The target was the ascorbate-specific IIB component of a Spiroplasma phosphotransferase system (PTS), or possibly one domain of it, and the binder was a nanobody.

Target sequence: MKKILCACGNGMGSSLMIKIKVEKVLEKLGIDGKVDTSSIGEAKGIADNYDVVLCSTYLEEDLDDCSAFVVGLENLMDEAQIEIGLKQAFNI

Starting nanobody: QVQLQESGGGLVQAGGSLRLSCAASGSTSSINFMGWYRQAPGKEREFVAGIYSDGGTKYADSVKGRFTISRDNDTVYLQMNSLKPEDTAVYYCAALVARGGPYPRIRSYWGQGTQVTVSS

Predicted complex (target, then binder):
């Protein structure tokens, strides 16, 4: 089972919707995965526990020292952007 | 750090052709994928075609045989033939940029979109 973290910036109130959209994409791609959400600050402390971290493109450098595959997206609410990022991260 | 500029959209009759262009500028040396997505009114944005830095291509089933993607340096083209009204959408260019370092990183960048309208 893959572990995905959605590291949200100032948009903490939309975290549930982002999680739902990522889960939809995982199902579409046939990936068995668990999705968690956090702020970018919390993500710095836990990101090493994940296979992939999705974050805003402008926050990607805040995660430079973690071992997860970090994917910067311009819009975490956009299922197409989530899809292209996850396909790349999982090499499919 | 990467900007994408689409052009070539417009109005065309069914059965016609259009050629879309997407020029990448900025820090383009690490682009490993460029491609096209489209969004029709009331629908989700969907993949159309993509090209990797090694020249490999992928197409959505709905456009195979009608659309051809190609790349010249940092500009990607989408030749759209035998257009159907169902192809009407805003077409978005996307790029994936790999970053170096001890751990794998990518960033995605998107253009503002160009309208393609196919009249019956």
């Amino acid at each position: 089972m893959k572990k995905i973290l959605c590291a949200c910036g100032n948009g903490m109130g939309s975290s549930l919707m982002i999680k739902i959209k990522v889960e939809k994409v995982l199902e579409k791609l046939g990936i068995d995965g668990k999705v968690d959400t956090s702020s970018i600050g919390e993500a710095k402390g836990i990101a090493d526990n994940y296979d992939v971290v999705l974050c805003s493109t402008y926050l990607e450098e805040d995660l430079d020292d973690c071992s997860a595959f970090v994917v910067g997206l311009e819009n975490l609410m956009d299922e197409a952007q989530i899809e292209i990022g996850l396909k790349q991260a999982f090499n499919i | 750090q990467v900007q994408l500029q689409e052009s070539g959209g417009g109005l065309v009759q069914a059965g016609g052709s259009l050629r879309l262009s997407c020029a990448a500028s900025g820090s383009t040396s690490s682009i490993n994928f460029m491609g096209w997505y489209r969004q029709a009114p009331g629908k989700e944005r969907e993949f159309v075609a993509g090209i990797y830095s090694d020249g490999g291509t992928k197409y959505a089933d709905s456009v195979k045989g009608r659309f051809t993607i190609s790349r010249d340096n940092d500009t990607v083209y989408l030749q759209m033939n035998s257009l159907k009204p169902e192809d009407t959408a805003v077409y978005y260019c996307a790029a994936l940029v790999a970053r170096g370092g001890p751990y794998p990183r990518i960033r995605s960048y998107w253009g503002q979109g160009t309208q393609v309208t196919v009249s019956s």

Residues are numbered sequentially along each chain, not by an antibody scheme. The target's site comprised a strand, F69 to L73, flanked by an acidic patch (E60, E61, D64, D65) and a helix bearing A80, I84 and Q88. The nanobody's CDR3 loop ran along that strand.

All structures and outcomes here were computed, and none was tested in the laboratory. Each design was made from and compared with the baseline, the best design up to that point.

## Design 1: F33I, L96K, Y103W

Together, F33I, L96K and Y103W were predicted to impair binding. F33 in CDR1 and L96 in CDR3 had rested against target I84, while binder Y103 lay on the target loop at C66 and S67. The variant could not be placed reliably. A lysine beside nonpolar I84 may have been costly, but no substitution was tested alone.

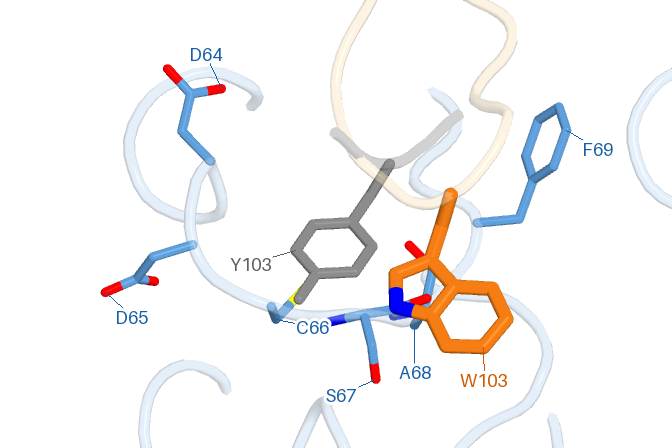
Y103W is overlaid on the earlier pose near target C66 and S67, with the old side chain gray, the new one orange and target residues blue. These views use one predicted model apiece and draw its polar contacts as dashes; the text follows the consensus of the predictions, so the two can differ.

## Design 2: L96E, R105Y

Predicted affinity was lower with L96E and R105Y. In CDR3, R105 had formed a salt bridge with target E60 and hydrogen bonds to the target backbone at L63, D64, C66 and A68. Tyrosine lacks arginine's charge and multiple hydrogen-bond donors, a plausible loss, although no dependable complex emerged to show it.

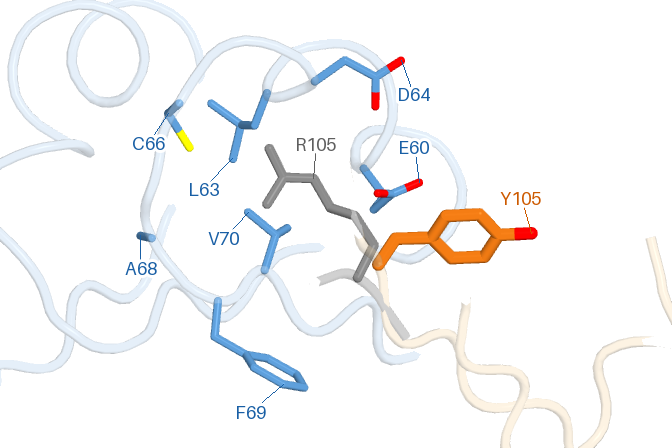
R105Y is superimposed on the earlier pose beside target E60, L63 and D64.

## Design 3: L96E, R105G, R107Y

The predicted effect of L96E, R105G and R107Y was negative. Both binder arginines had paired with target E60, and R107 also with E61. Removing them while adding a glutamate probably made CDR3 a poorer electrostatic match for this acidic surface. The new contacts were uncertain.

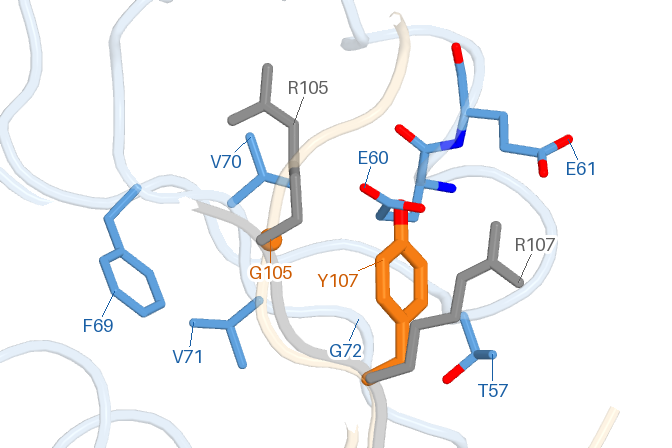
R105G and R107Y are laid onto the earlier pose near target T57, E60 and E61.

## Design 4: Y52S, Y103V

With Y52S and Y103V, the modelled interaction got weaker. Y52 in CDR2 had only grazed target Q88, whereas binder Y103 had covered target C66 and S67. Smaller side chains may have offered too little surface, but no reliable placement was found.

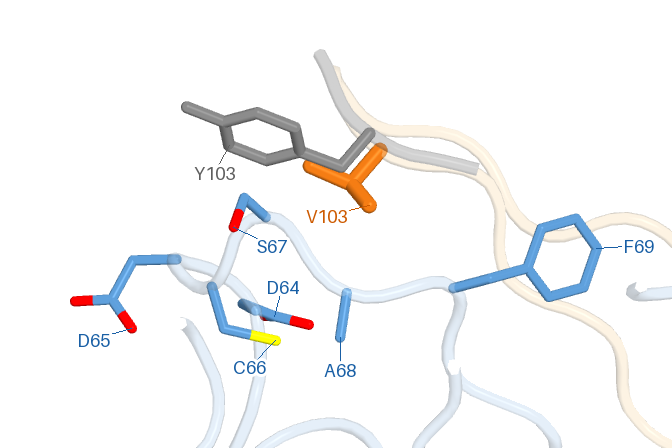
Y103V is shown beside the target loop from D64 to A68.

## Design 5: N32M, I106P

N32M and I106P were expected to reduce affinity. N32 in CDR1 had made only a marginal contact with target Q88, but I106 in CDR3 had formed backbone hydrogen bonds with target V70 and G72. Proline has no amide hydrogen to donate and probably disturbed this strand pairing, though the variant's position remained unresolved.

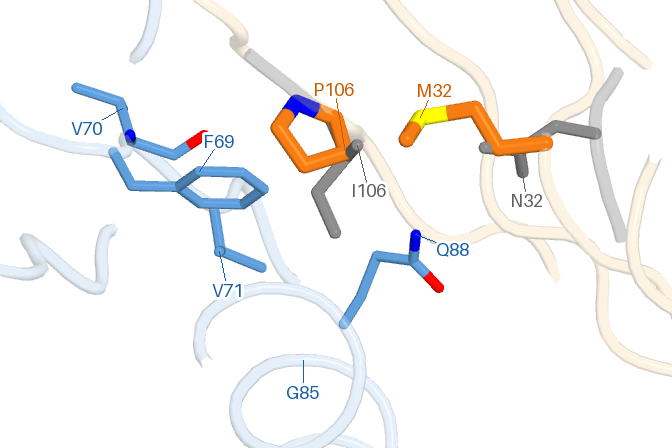
I106P and N32M appear with target F69, V70, V71 and Q88.

## Design 6: N32Y, R105Y

Combining N32Y with R105Y was predicted to impair binding, and no trustworthy arrangement emerged. As in design 2, the binder gave up the arginine that had engaged target E60 and the nearby loop backbone. The repetition suggested that R105 mattered, although each design carried another substitution.

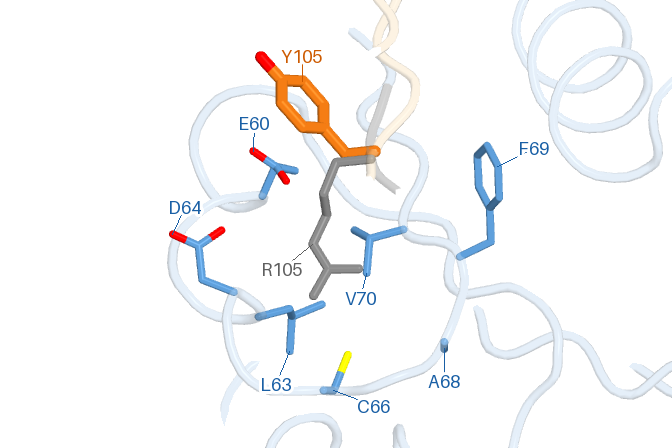
R105Y is overlaid on the earlier pose among target E60, D64, C66 and V70.

## Design 7: I106E

On its own, I106E lowered predicted affinity. The isoleucine side chain had nestled against target F69, V71 and Q88. The glutamate's contacts could not be established, but stripping water from a carboxylate in such a largely nonpolar spot would probably be costly.

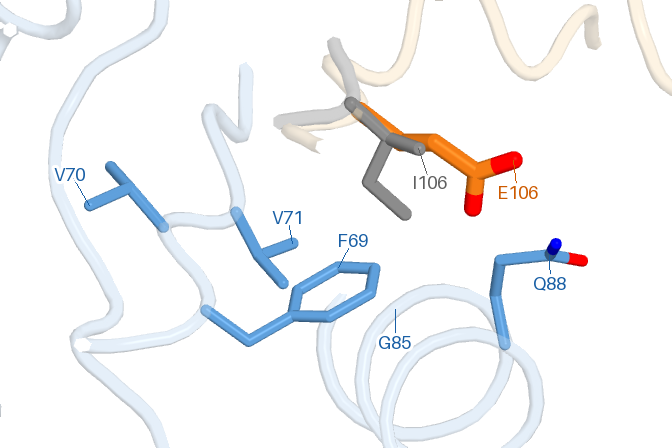
I106E is laid onto the earlier pose beside target F69, V71 and Q88.

## Design 8: I106Q

I106Q had a negative predicted effect and left the complex poorly defined. Glutamine is neutral, so charge alone could not account for both this result and that of I106E. Target F69 and V71 appeared to need a hydrophobic partner. The starting nanobody was still the baseline.

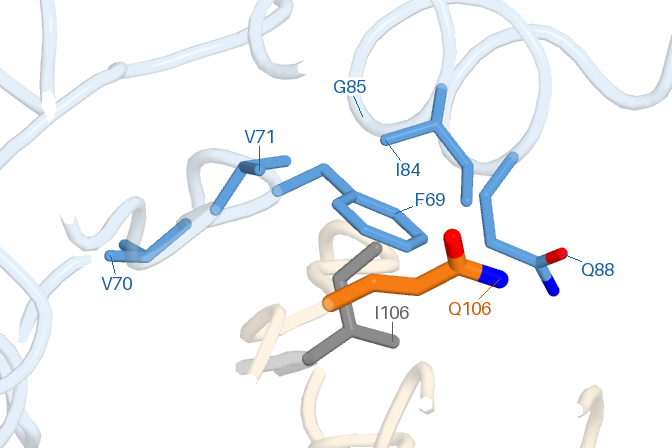
I106Q is superimposed on the earlier pose near target F69, V71 and Q88.

## Design 9: S108L

S108L was predicted to improve binding greatly. The serine in CDR3 had contributed a backbone hydrogen bond with target G72. Leucine kept that bond and added side-chain contacts with target L73 and I84, probably burying nonpolar surface between strand and helix.

Elsewhere, binder Q1 met target Y58, and binder E44 gained a salt bridge with target K28, while binder F33 and Y37 left target I84 and A80, respectively. S108L was carried forward as the baseline.

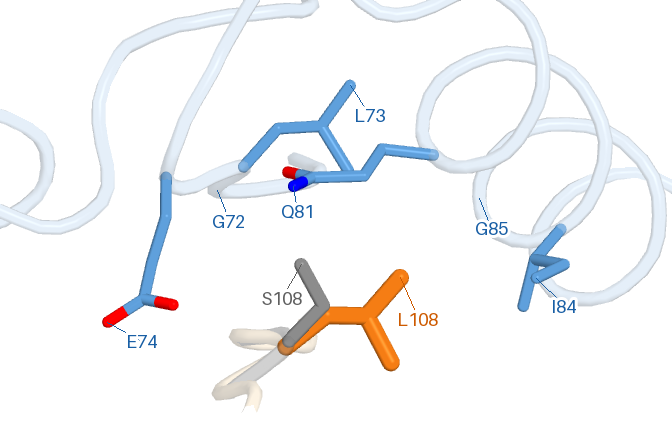
S108L is shown with target G72, L73 and I84.

## Design 10: L96I, I106L, Y109A

The modelled interaction weakened with L96I, I106L and Y109A. Binder I96 reached target I84 as well as Q88, and L106 retained the strand contacts. However, A109 in CDR3 scarcely reached target E74, against which the tyrosine had rested, and binder E44 lost its bridge to target K28. These losses may have outweighed the added contact.

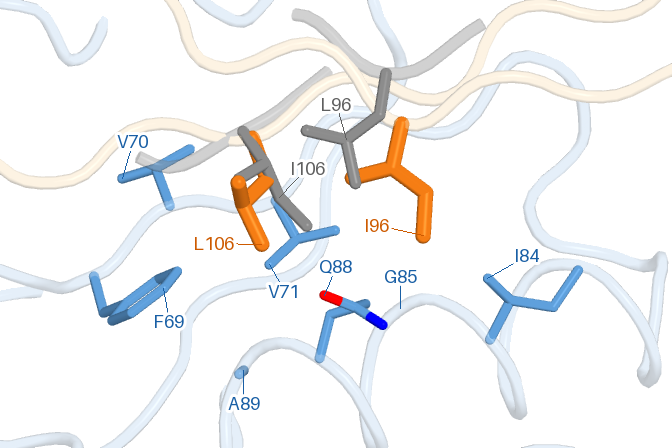
I106L and L96I appear beside target F69, V71, I84 and Q88.

## Design 11: L108H

Predicted affinity was far lower with L108H. Leucine had fitted against target L73 and I84, whereas the histidine variant could not be positioned with confidence. A flat, polar ring was probably a poor match for those aliphatic side chains.

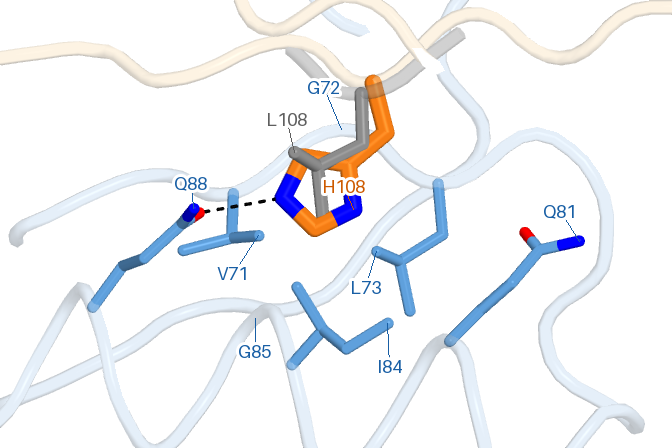
L108H is shown near target G72, L73 and I84.

## Design 12: L96N, Y103H, Y109W

L96N, Y103H and Y109W were expected to reduce affinity sharply. In the baseline, L96 had contacted target Q88, Y103 target D65 and C66, and Y109 target E74. With several CDR3 contacts altered at once and no dependable structure, the cause could not be assigned.

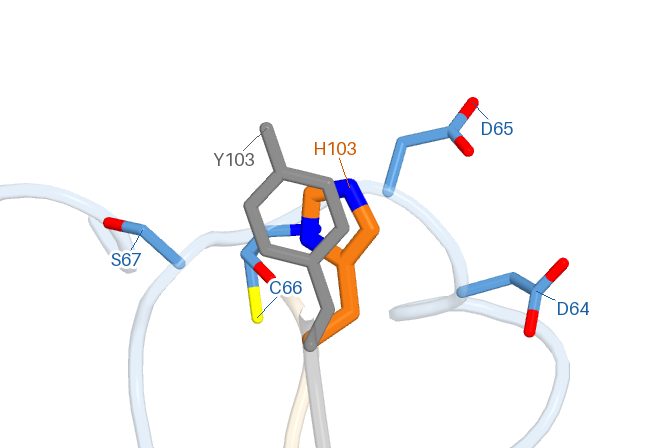
Y103H appears beside target D64, D65, C66 and S67.

## Design 13: P104R, Y109H

The predicted effect of P104R with Y109H was strongly negative. P104 in CDR3 had only brushed the target strand, while arginine lay against target F69 and made a backbone hydrogen bond with V70. Binder H109, however, kept little contact with target E74, and the nanobody shifted, losing its contacts with target Y58 and K28. Local gains thus did not guarantee a better prediction.

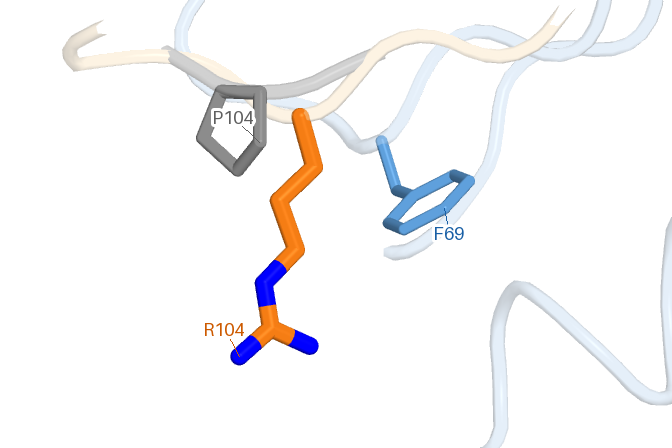
P104R is shown with target F69.

## Design 14: G56S, I106L

G56S and I106L were expected to enhance affinity. Serine in CDR2 lightly touched target K87, where glycine had made no steady contact, and L106 kept the same target partners as isoleucine. The nanobody moved, bringing its N32 against target Q88 and its F33 and F47 against target I84, while leaving target Y58 and K28.

Broader coverage of the helix may have helped, but neither substitution could be credited alone. Both joined S108L in the baseline.

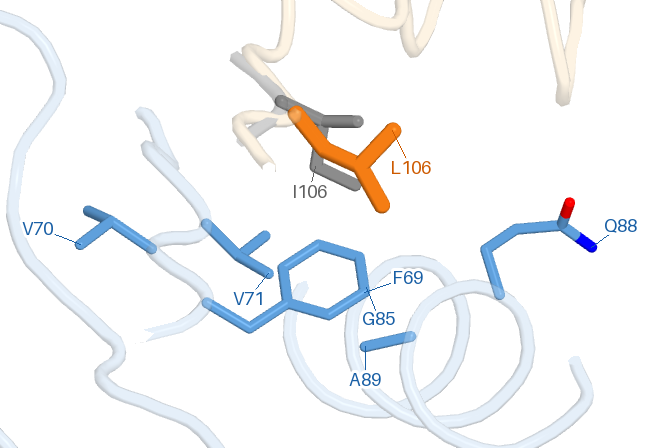
I106L appears with target F69, V70, V71 and Q88.

## Design 15: P102R, L106I

With P102R and L106I, the modelled interaction became much weaker. Neither proline nor arginine at CDR3 position 102 contacted the target steadily, and the restored I106 kept the strand contacts. Binder N32, F33 and F47 lost their hold on the helix, although others gained contacts, including binder L108 with target I84. This exchange did not clearly explain so large a drop.

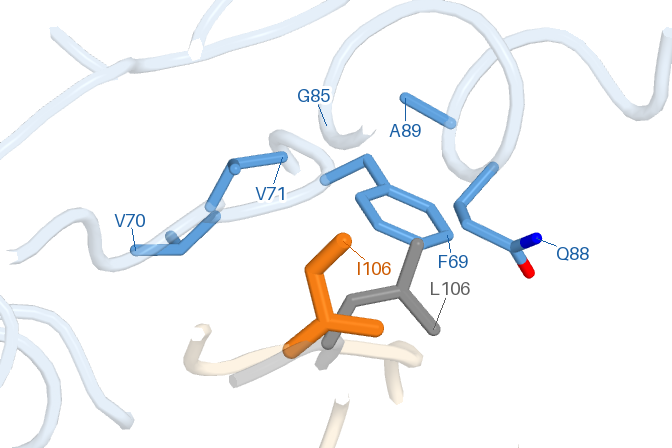
L106I is shown beside target F69, V71 and Q88.

## Design 16: L96F, P102R, L106I

Predicted affinity was far higher with L96F, P102R and L106I. Only L96F distinguished this design from design 15, so phenylalanine made the difference in this background.

Leucine had contacted target I84 and Q88, whereas F96 lay against Q88 alone. The nanobody shifted, and its N32, F33 and F47 left the helix, while its E44 regained the salt bridge with target K28 despite nearing the like-charged target E83. The broad aromatic ring may have seated the binder better, though the contacts did not establish this. All three substitutions entered the baseline.

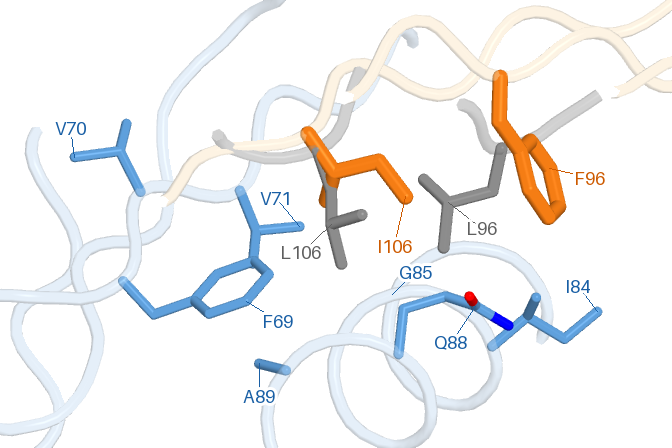
L106I and L96F appear with target F69, V71, I84 and Q88.

## Design 17: R105G, R107I, L108R

R105G, R107I and L108R were predicted to impair binding severely. The salt bridges from binder positions 105 and 107 to the acidic patch disappeared. R108 paired with target E60 instead of lying against target L73, I84 and G85 as leucine had. The nanobody shifted, and its I106 lost the backbone bonds to target V70 and G72. The new salt bridge apparently could not compensate.

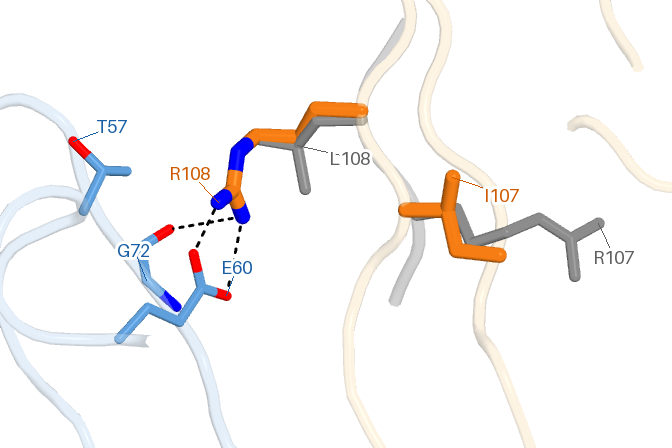
L108R and R107I are shown near target T57, E60 and G72, with the old binder laid onto the new pose.

## Design 18: L108R

L108R alone made predicted affinity much lower, and the variant had no reliable placement. Even with binder R105 and R107 intact, arginine could not replace this leucine, probably because its charge was ill suited to the nonpolar surface of target L73 and I84.

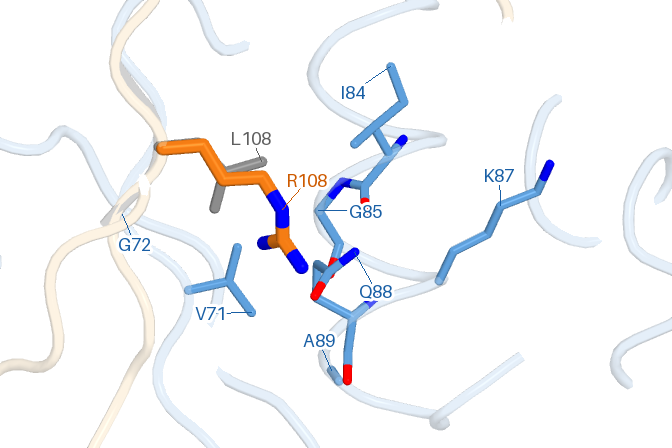
L108R is overlaid on the earlier pose near target G72, I84 and G85.

## The best design and its lessons

Design 16 was the best overall. It carried G56S, L96F, P102R and S108L, had a confidently modelled interface, and was predicted to bind far better than the starting nanobody.

Final sequence: QVQLQESGGGLVQAGGSLRLSCAASGSTSSINFMGWYRQAPGKEREFVAGIYSDGSTKYADSVKGRFTISRDNDTVYLQMNSLKPEDTAVYYCAAFVARGGRYPRIRLYWGQGTQVTVSS

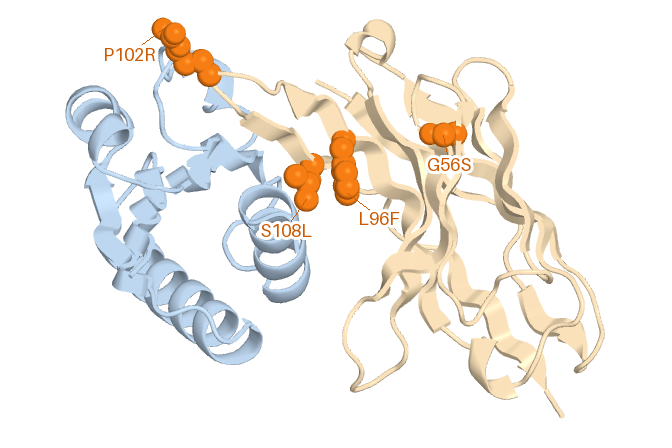
The whole final complex shows the target in pale blue and the binder in pale orange, with G56S, L96F, P102R and S108L as orange spheres.

The predictions favored a CDR3 that paired its backbone with target V70 and G72 and presented aliphatic side chains along that strand. Binder position 106 accepted isoleucine or leucine against target F69 and V71, and position 108 did best with leucine against target L73, I84 and G85. Phenylalanine was favored at binder position 96, beside target Q88. No separate benefit was shown for G56S or P102R.

Around this core, the predictions favored keeping binder R105 and R107 facing the acidic patch, Y103 on target D65 and C66, and Y109 on target T57 and E74, although these were changed only in combinations. They argued against removing those arginines, putting proline at binder position 106, or placing polar or charged side chains at binder positions 106 and 108, and probably 96.